The starting design is a 123-residue nanobody that sits against a largely helical patch of a DUF1826 domain-containing protein from Oceanospirillaceae. Every structure and outcome here is a computed prediction, not a measurement.

Target: MAAAELVGSNVYVKSHQSEDNHITGDSPEVLTTIYEEPINLVILQRSLPDEVTSYCQKLVDNNPNFNLRSVLNNQTPTQSLTSLLPNLVGQSAFIEDLALLLDMYSCLFDLGEVGLRLQVLDRAMCPRFHTDKLGCRLVSTYYGQGTEWLGNCGVDRSKLGAGNMGLSDDESGLYPHAASIQQASKGDVVLLKGDGWHGNDGLGAVHRSPALTSGEKRVVVTMDFA

Starting design: QVQLVESGGGLVQAGGSLRLSCAASESISSFHSMGWFRQAPGPEREFVATIRLSSDIKYYRNSVKGRFTISRDNAKNTVYLQMNNMKPEDTAVYYCAATKGRSAFLLEKFDYWGQGTQVTVSS

Folding the sequences together gives this model.
């Protein structure tokens, strides 16, 4: 399939059984491995520029209930974003990074428009492990804790949703050990292939929002097909 | 036919700098993205840096981020790669590439390629 060829010369052909269906790398081309059929989660590791982190701190301090939801055309994302974000020191650096993520997502999936959500959170938005019904979501954490996830070898999918019999994620048998829980780092770009991806019903990436303690904040962006 | 011509390669000591240029035979504004890939002996070509020509959005391989800078000059139809603080692992043939399709870093989507320029970093 094209995804194996698109990742370039060092990508293994994913025709043999793999215990885990995730890939992590530190160059943007790793994101194309999401097209490999057994892969349902991809992480691009990166560090955020200091100015981006500073803007997010100011956003948390000055706009603790900030919630942006917009559909953006990918032709002029920087201009669109300037009017949508609080005018705080570091805004231009933050917009540059956000525009980079929008361009990554739109190029990866050949999209003219992208559904964007950017939020300051004081609690887990979706605290239970689940899969999305969408095709593929991008998630990145600009401030605070990153998304938690389970690899295929560390999850009993029969315990998702109603299958948990009313028990918490750690009591239902959803995962065998606390060590099974993986967590993305701040700045990481995470692609979450959902159950709505062609041929991926029942195989979506299993993930949740991290629990936040009192006073803890998180700045998170998500992108979806518009 | 589109031609891309690289220049500026050569030998540099570790810690040194080089600047690569890629001159296009047509307006670079006609491309979606242009940039640089490299090939060391053994491994296939790898992404280094690209720029989206409509928006100036720039992509970097993590190992070069902070050391390399991609830029362009539309009047000269040229894209540049400023390579600072070079390391022996940067030794490779560097290729200029361009695409009119929506892509920023997928080697297979780049349709136009230069002939390559050797960059060698001595320790």

Numbering is sequential along each chain. In the binder's CDR2, Y59 lies against target P28, L100, D103 and M104, hydrogen bonding to D103 and the M104 backbone. Binder I57 also touches target D103, and binder R52 forms a salt bridge with it. In CDR3, R102 pairs with target D110, F105 covers target P28 and E29, and L106 rests on target T32. Framework residues F47, R61 and N62 meet target P28, E29 and D26, respectively.

The first design carries Y59S+R102F. It replaces the tyrosine bonded to target D103 and M104, and the arginine that reaches target C107 and D110. Predicted affinity turns out far lower. No reliable pose emerges, so the new contacts are unknown. Losing polar anchors in two loops is a plausible cause, and the starting design remains the running best.

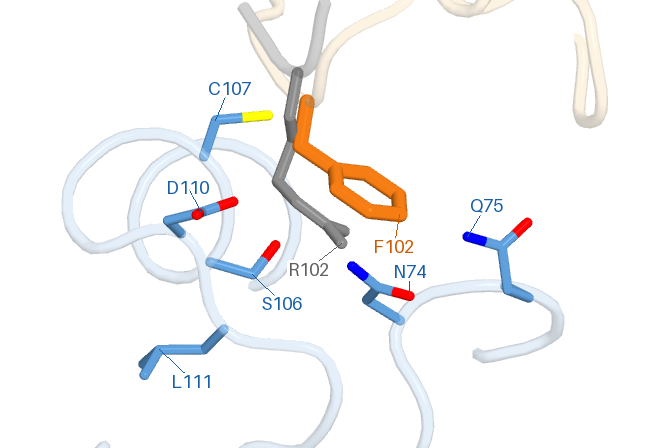
R102F is shown with the old side chain in gray, the new one in orange, and target residues, including C107 and D110, in blue. In every panel, a dashed line is a polar contact in that particular model; the discussion ignores those that don't recur across predictions.

A104P+L107I changes two CDR3 residues that have no consistent contact with the target. The pair is a predicted gain for binding. The nanobody shifts, with P104 settling against target C107 and I107 grazing target E29. Proline restricts the backbone and may hold the loop in a useful shape, though neither substitution can be credited alone. Both are carried forward.

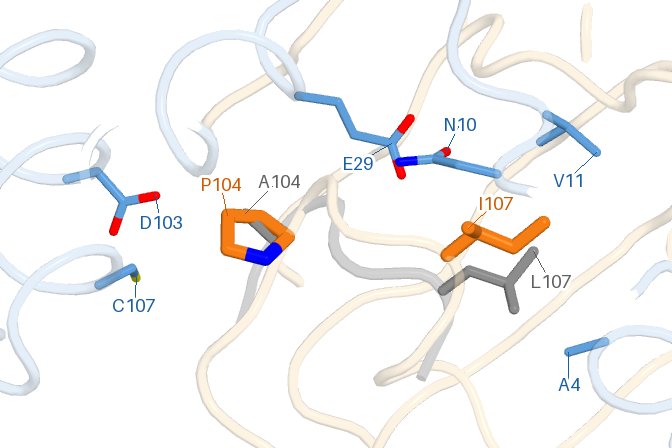
A104P+L107I is shown with target residues including E29, D103 and C107.

Y59S+E108G removes the tyrosine ring from target P28, L100, D103 and M104, along with a glutamate near the similarly charged target E29. The predicted outcome is a large loss of affinity, and the running best stands. The binder cannot be placed with confidence. Serine is too short to fill the tyrosine's place, which likely matters, although glycine may also loosen CDR3.

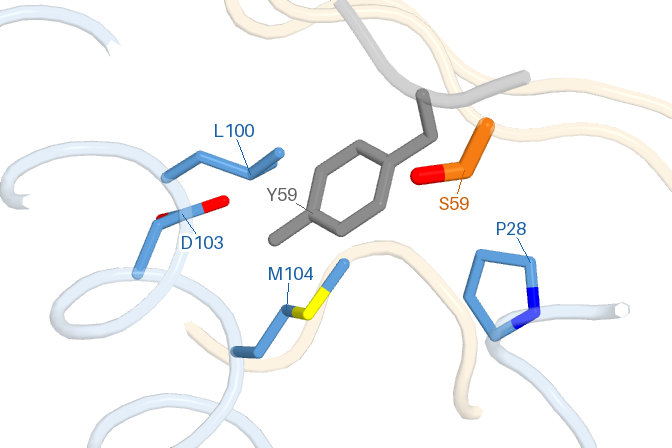
Y59S is shown with target P28, L100, D103 and M104.

K58D reverses the charge of a CDR2 residue that only brushes target L100. Computed affinity comes out lower, so lysine stays. Aspartate brushes the same residue, while the pose shifts and binder R52 gains packing against target D103. These contacts do not explain the loss.

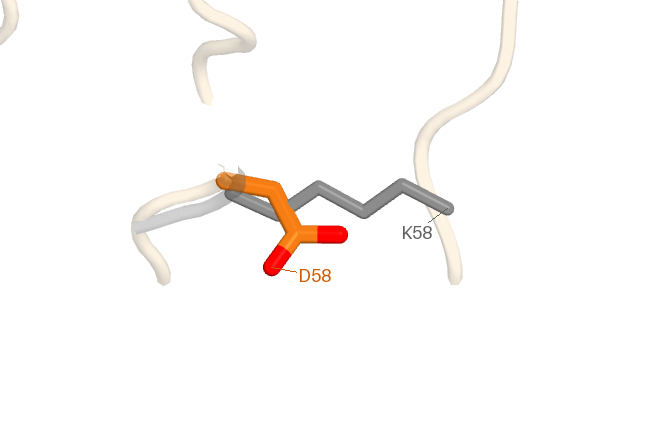
K58D is shown, with no target residue near enough to draw.

F110I replaces a CDR3 phenylalanine that makes no lasting target contact. It is a loss for modelled binding and is dropped. Isoleucine makes no lasting contact either, but the pose moves, giving binder R61 a salt bridge to target E29 and binder N62 a hydrogen bond to target D26. The ring may matter indirectly, by supporting the shape of CDR3.

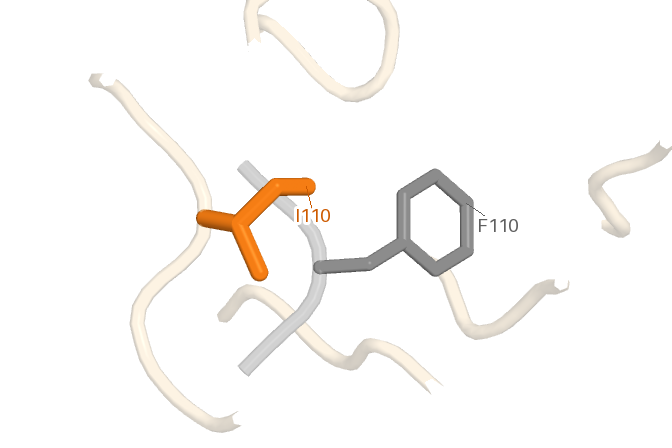
F110I is shown, with no target residue close enough to appear.

H32Y+D111I alters a CDR1 histidine that grazes target C107 and a CDR3 aspartate with no regular target partner. The prediction is a loss of affinity, and neither is kept. Y32 now presses against target C107, while I111 still has no partner. The added bulk may be unwelcome, or the aspartate may help organize its loop. The contacts do not settle the question.

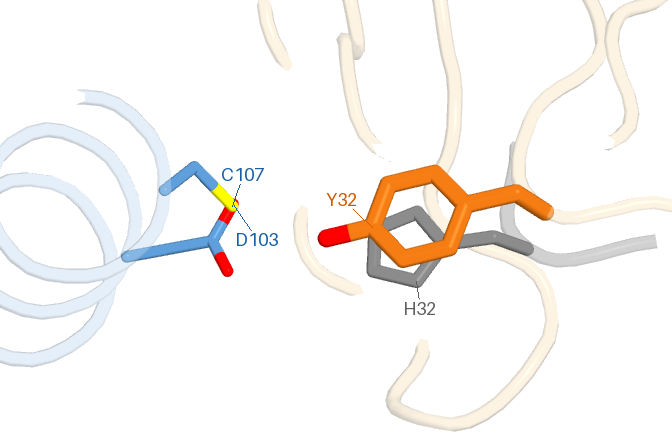
H32Y is shown with target D103 and C107.

Next comes R102F+I107N. In the running best, R102 pairs with target D110 and hydrogen bonds to the backbone of target S106 and L111, while I107 skims target E29. Expected affinity turns out lower, so both are set aside. In a shifted pose, F102 leans on target C107 and N107 has no steady contact. Phenylalanine cannot supply arginine's charge or hydrogen bonds, a likely cost that new polar contacts from the framework do not appear to repay.

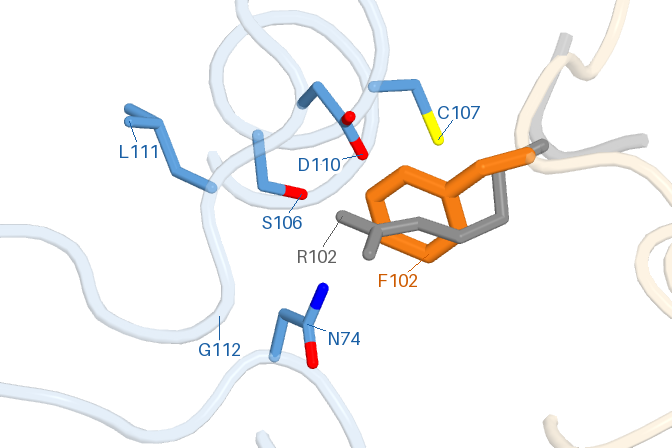
R102F is shown with target residues including S106, C107, D110 and L111.

L106S puts a small polar side chain in place of the CDR3 leucine resting on target T32. It is a large predicted gain for binding and joins the running best. Serine hardly reaches that threonine, but contacts appear elsewhere: binder F47 meets target E29, binder R61 meets target S27, and binder R102 gains a hydrogen bond to target S106. The leucine may have been propping the surfaces apart, so that trimming it lets other residues seat better.

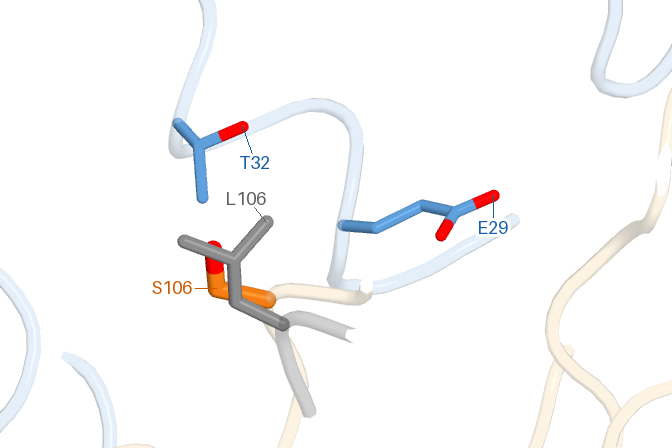
L106S is shown with target E29 and T32.

S30N+S106L changes a CDR1 serine with no steady target contact and returns leucine to the position where serine skims target T32. The predicted outcome is a large loss of affinity, so both serines stay. Leucine again lies on target T32, while binder F47, R61 and F105 lose their packing against target E29, S27 and L31, respectively. N30 finds no partner. It may still contribute, but the reversal supports the idea that leucine obstructs the fit.

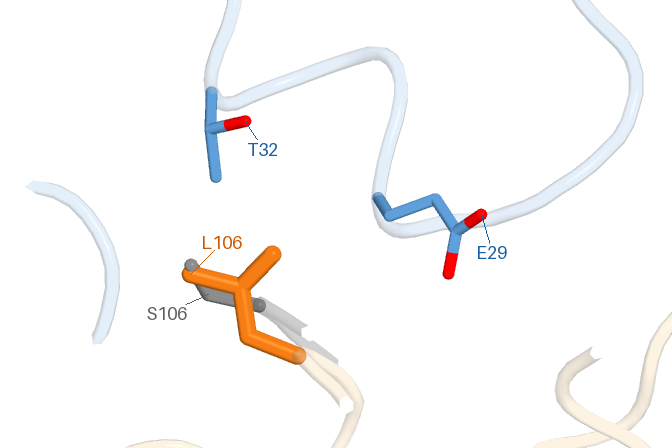
S106L is shown with target E29 and T32.

Y59F+R102P removes the hydroxyl from the tyrosine bonded to target D103 and M104, and replaces the arginine that holds target S106, D110 and L111. Modelled affinity comes out far lower, and the pair is discarded. There is no dependable pose to inspect. Neither new side chain can donate a hydrogen bond, which probably matters, but the cost of losing the hydroxyl cannot be separated from that of introducing proline.

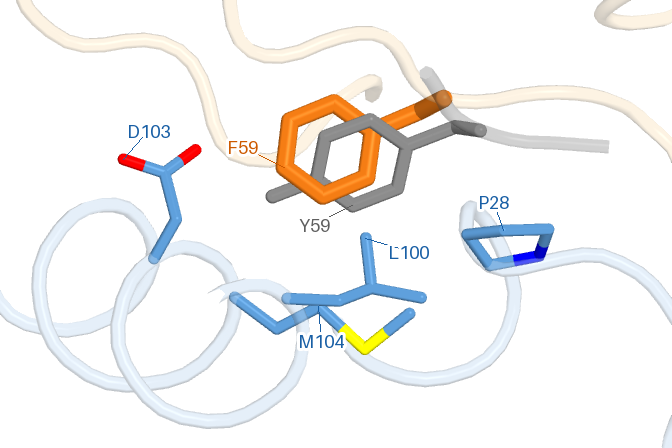
Y59F is shown with target P28, L100, D103 and M104.

H32D swaps the histidine at the edge of target C107 for a smaller, acidic residue. This is a gain for predicted binding and is carried forward. Aspartate has no consistent target contact, yet binder R52, R102 and I107 gain packing against target D103, C107 and E29, respectively, as binder F47 leaves that glutamate. The benefit seems indirect, perhaps because neighboring loops have more room to settle.

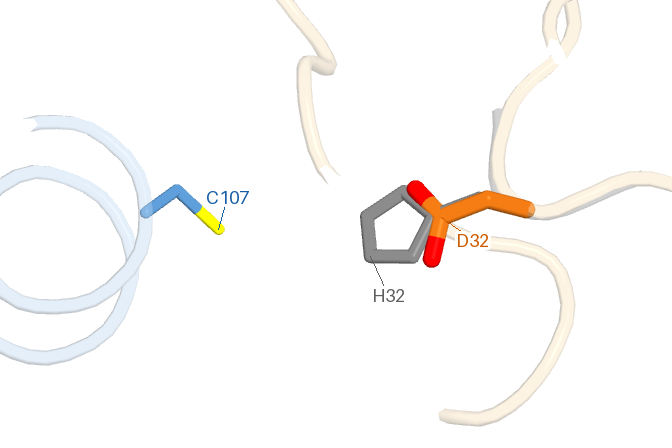
H32D is shown with target C107.

I107E replaces an isoleucine that lies against target E29 and hydrogen bonds to it through the backbone. The prediction is essentially no change in affinity, and isoleucine is retained. The new glutamate sits near target E29, where like charges should repel. Exposure to water may soften that repulsion, but the contacts alone do not explain the tolerance.

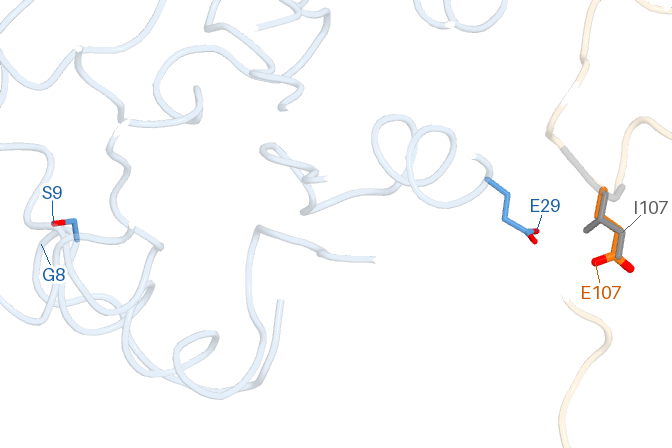
I107E is shown with target G8, S9 and E29.

E108Q neutralizes the binder glutamate that lies close to target E29. Computed affinity turns out about the same, leaving the running best as it is. Glutamine makes no lasting target contact. Together with the previous design, this suggests that charge on this stretch of CDR3 matters little.

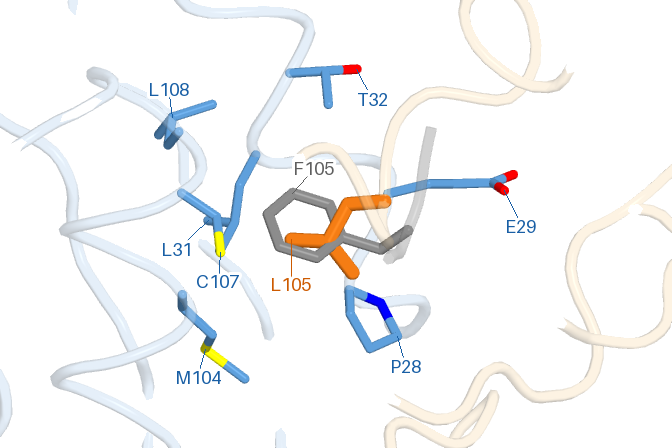
E108Q is shown with target S9, N10 and E29.

F105L shrinks a CDR3 side chain that now nestles among target P28, L31, T32, M104 and L108. It is a predicted loss for binding, so phenylalanine stays. Of those partners, leucine keeps only P28, and binder I57, N62 and I107 also lose packing. Hydrophobic character alone seems insufficient, since spanning this mostly nonpolar patch probably takes the broad ring.

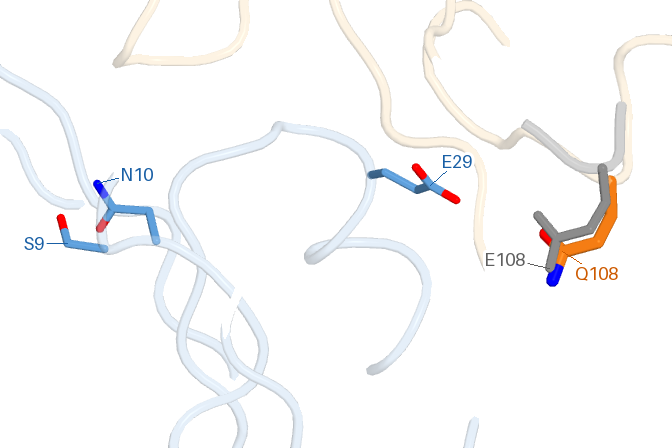
F105L is shown with target residues including P28, L31, T32, M104 and L108.

P104L+F105T replaces both the proline on target C107 and the phenylalanine in that same patch. The predicted outcome is a large loss of affinity, and neither is adopted. L104 still meets target C107, but T105 only grazes target D110. The pose shifts, and binder R61 and N62 lose their hold on target D26. Vacating the patch is the likeliest cause, given the result for F105L, though a more flexible loop may add to it.

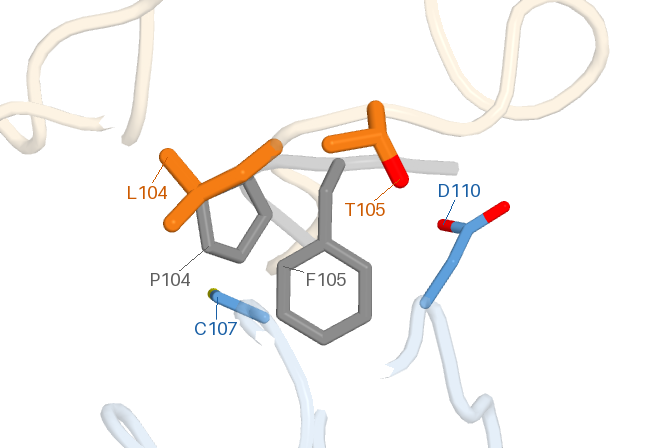
P104L+F105T is shown with target C107 and D110, with the old binder laid onto the new pose.

The best design overall carries H32D+A104P+L106S+L107I. It is predicted to bind far better than the starting design, and its interface is modelled with confidence.

Final design: QVQLVESGGGLVQAGGSLRLSCAASESISSFDSMGWFRQAPGPEREFVATIRLSSDIKYYRNSVKGRFTISRDNAKNTVYLQMNNMKPEDTAVYYCAATKGRSPFSIEKFDYWGQGTQVTVSS

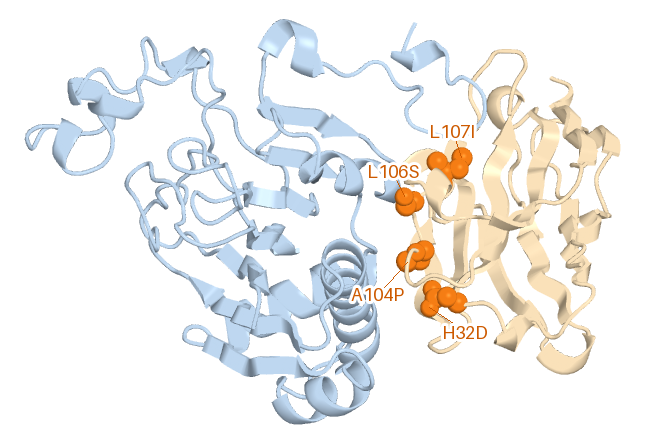
The whole final complex is shown with the target in pale blue, the binder in pale orange, and the side chains that differ from the start as orange spheres.

Against this target, the predictions favor a binder with two aromatic anchors flanked by arginines. Binder F105 spans target P28, L31, T32, M104 and L108, while binder Y59 combines ring packing with hydrogen bonds to target D103 and M104. Binder R52 and R102 answer the negative charges of target D103 and D110, and framework R61 and N62 hold target D26. The case for Y59 and R102 rests on their contacts and on paired substitutions, and that for R52, R61 and N62 on contacts alone.

Around these anchors, the predictions favor small polar side chains, with serine at binder position 106 and aspartate at 32. Proline at 104 and isoleucine at 107 help as a pair, although 107 also tolerates glutamate and 108 tolerates glutamine. Binder K58 and F110 are best retained despite making little or no contact. The changes to avoid are shrinking the aromatic anchors, stripping the polar groups from Y59 and R102, and putting leucine at 106, where one local contact appears to cost a better fit across the interface.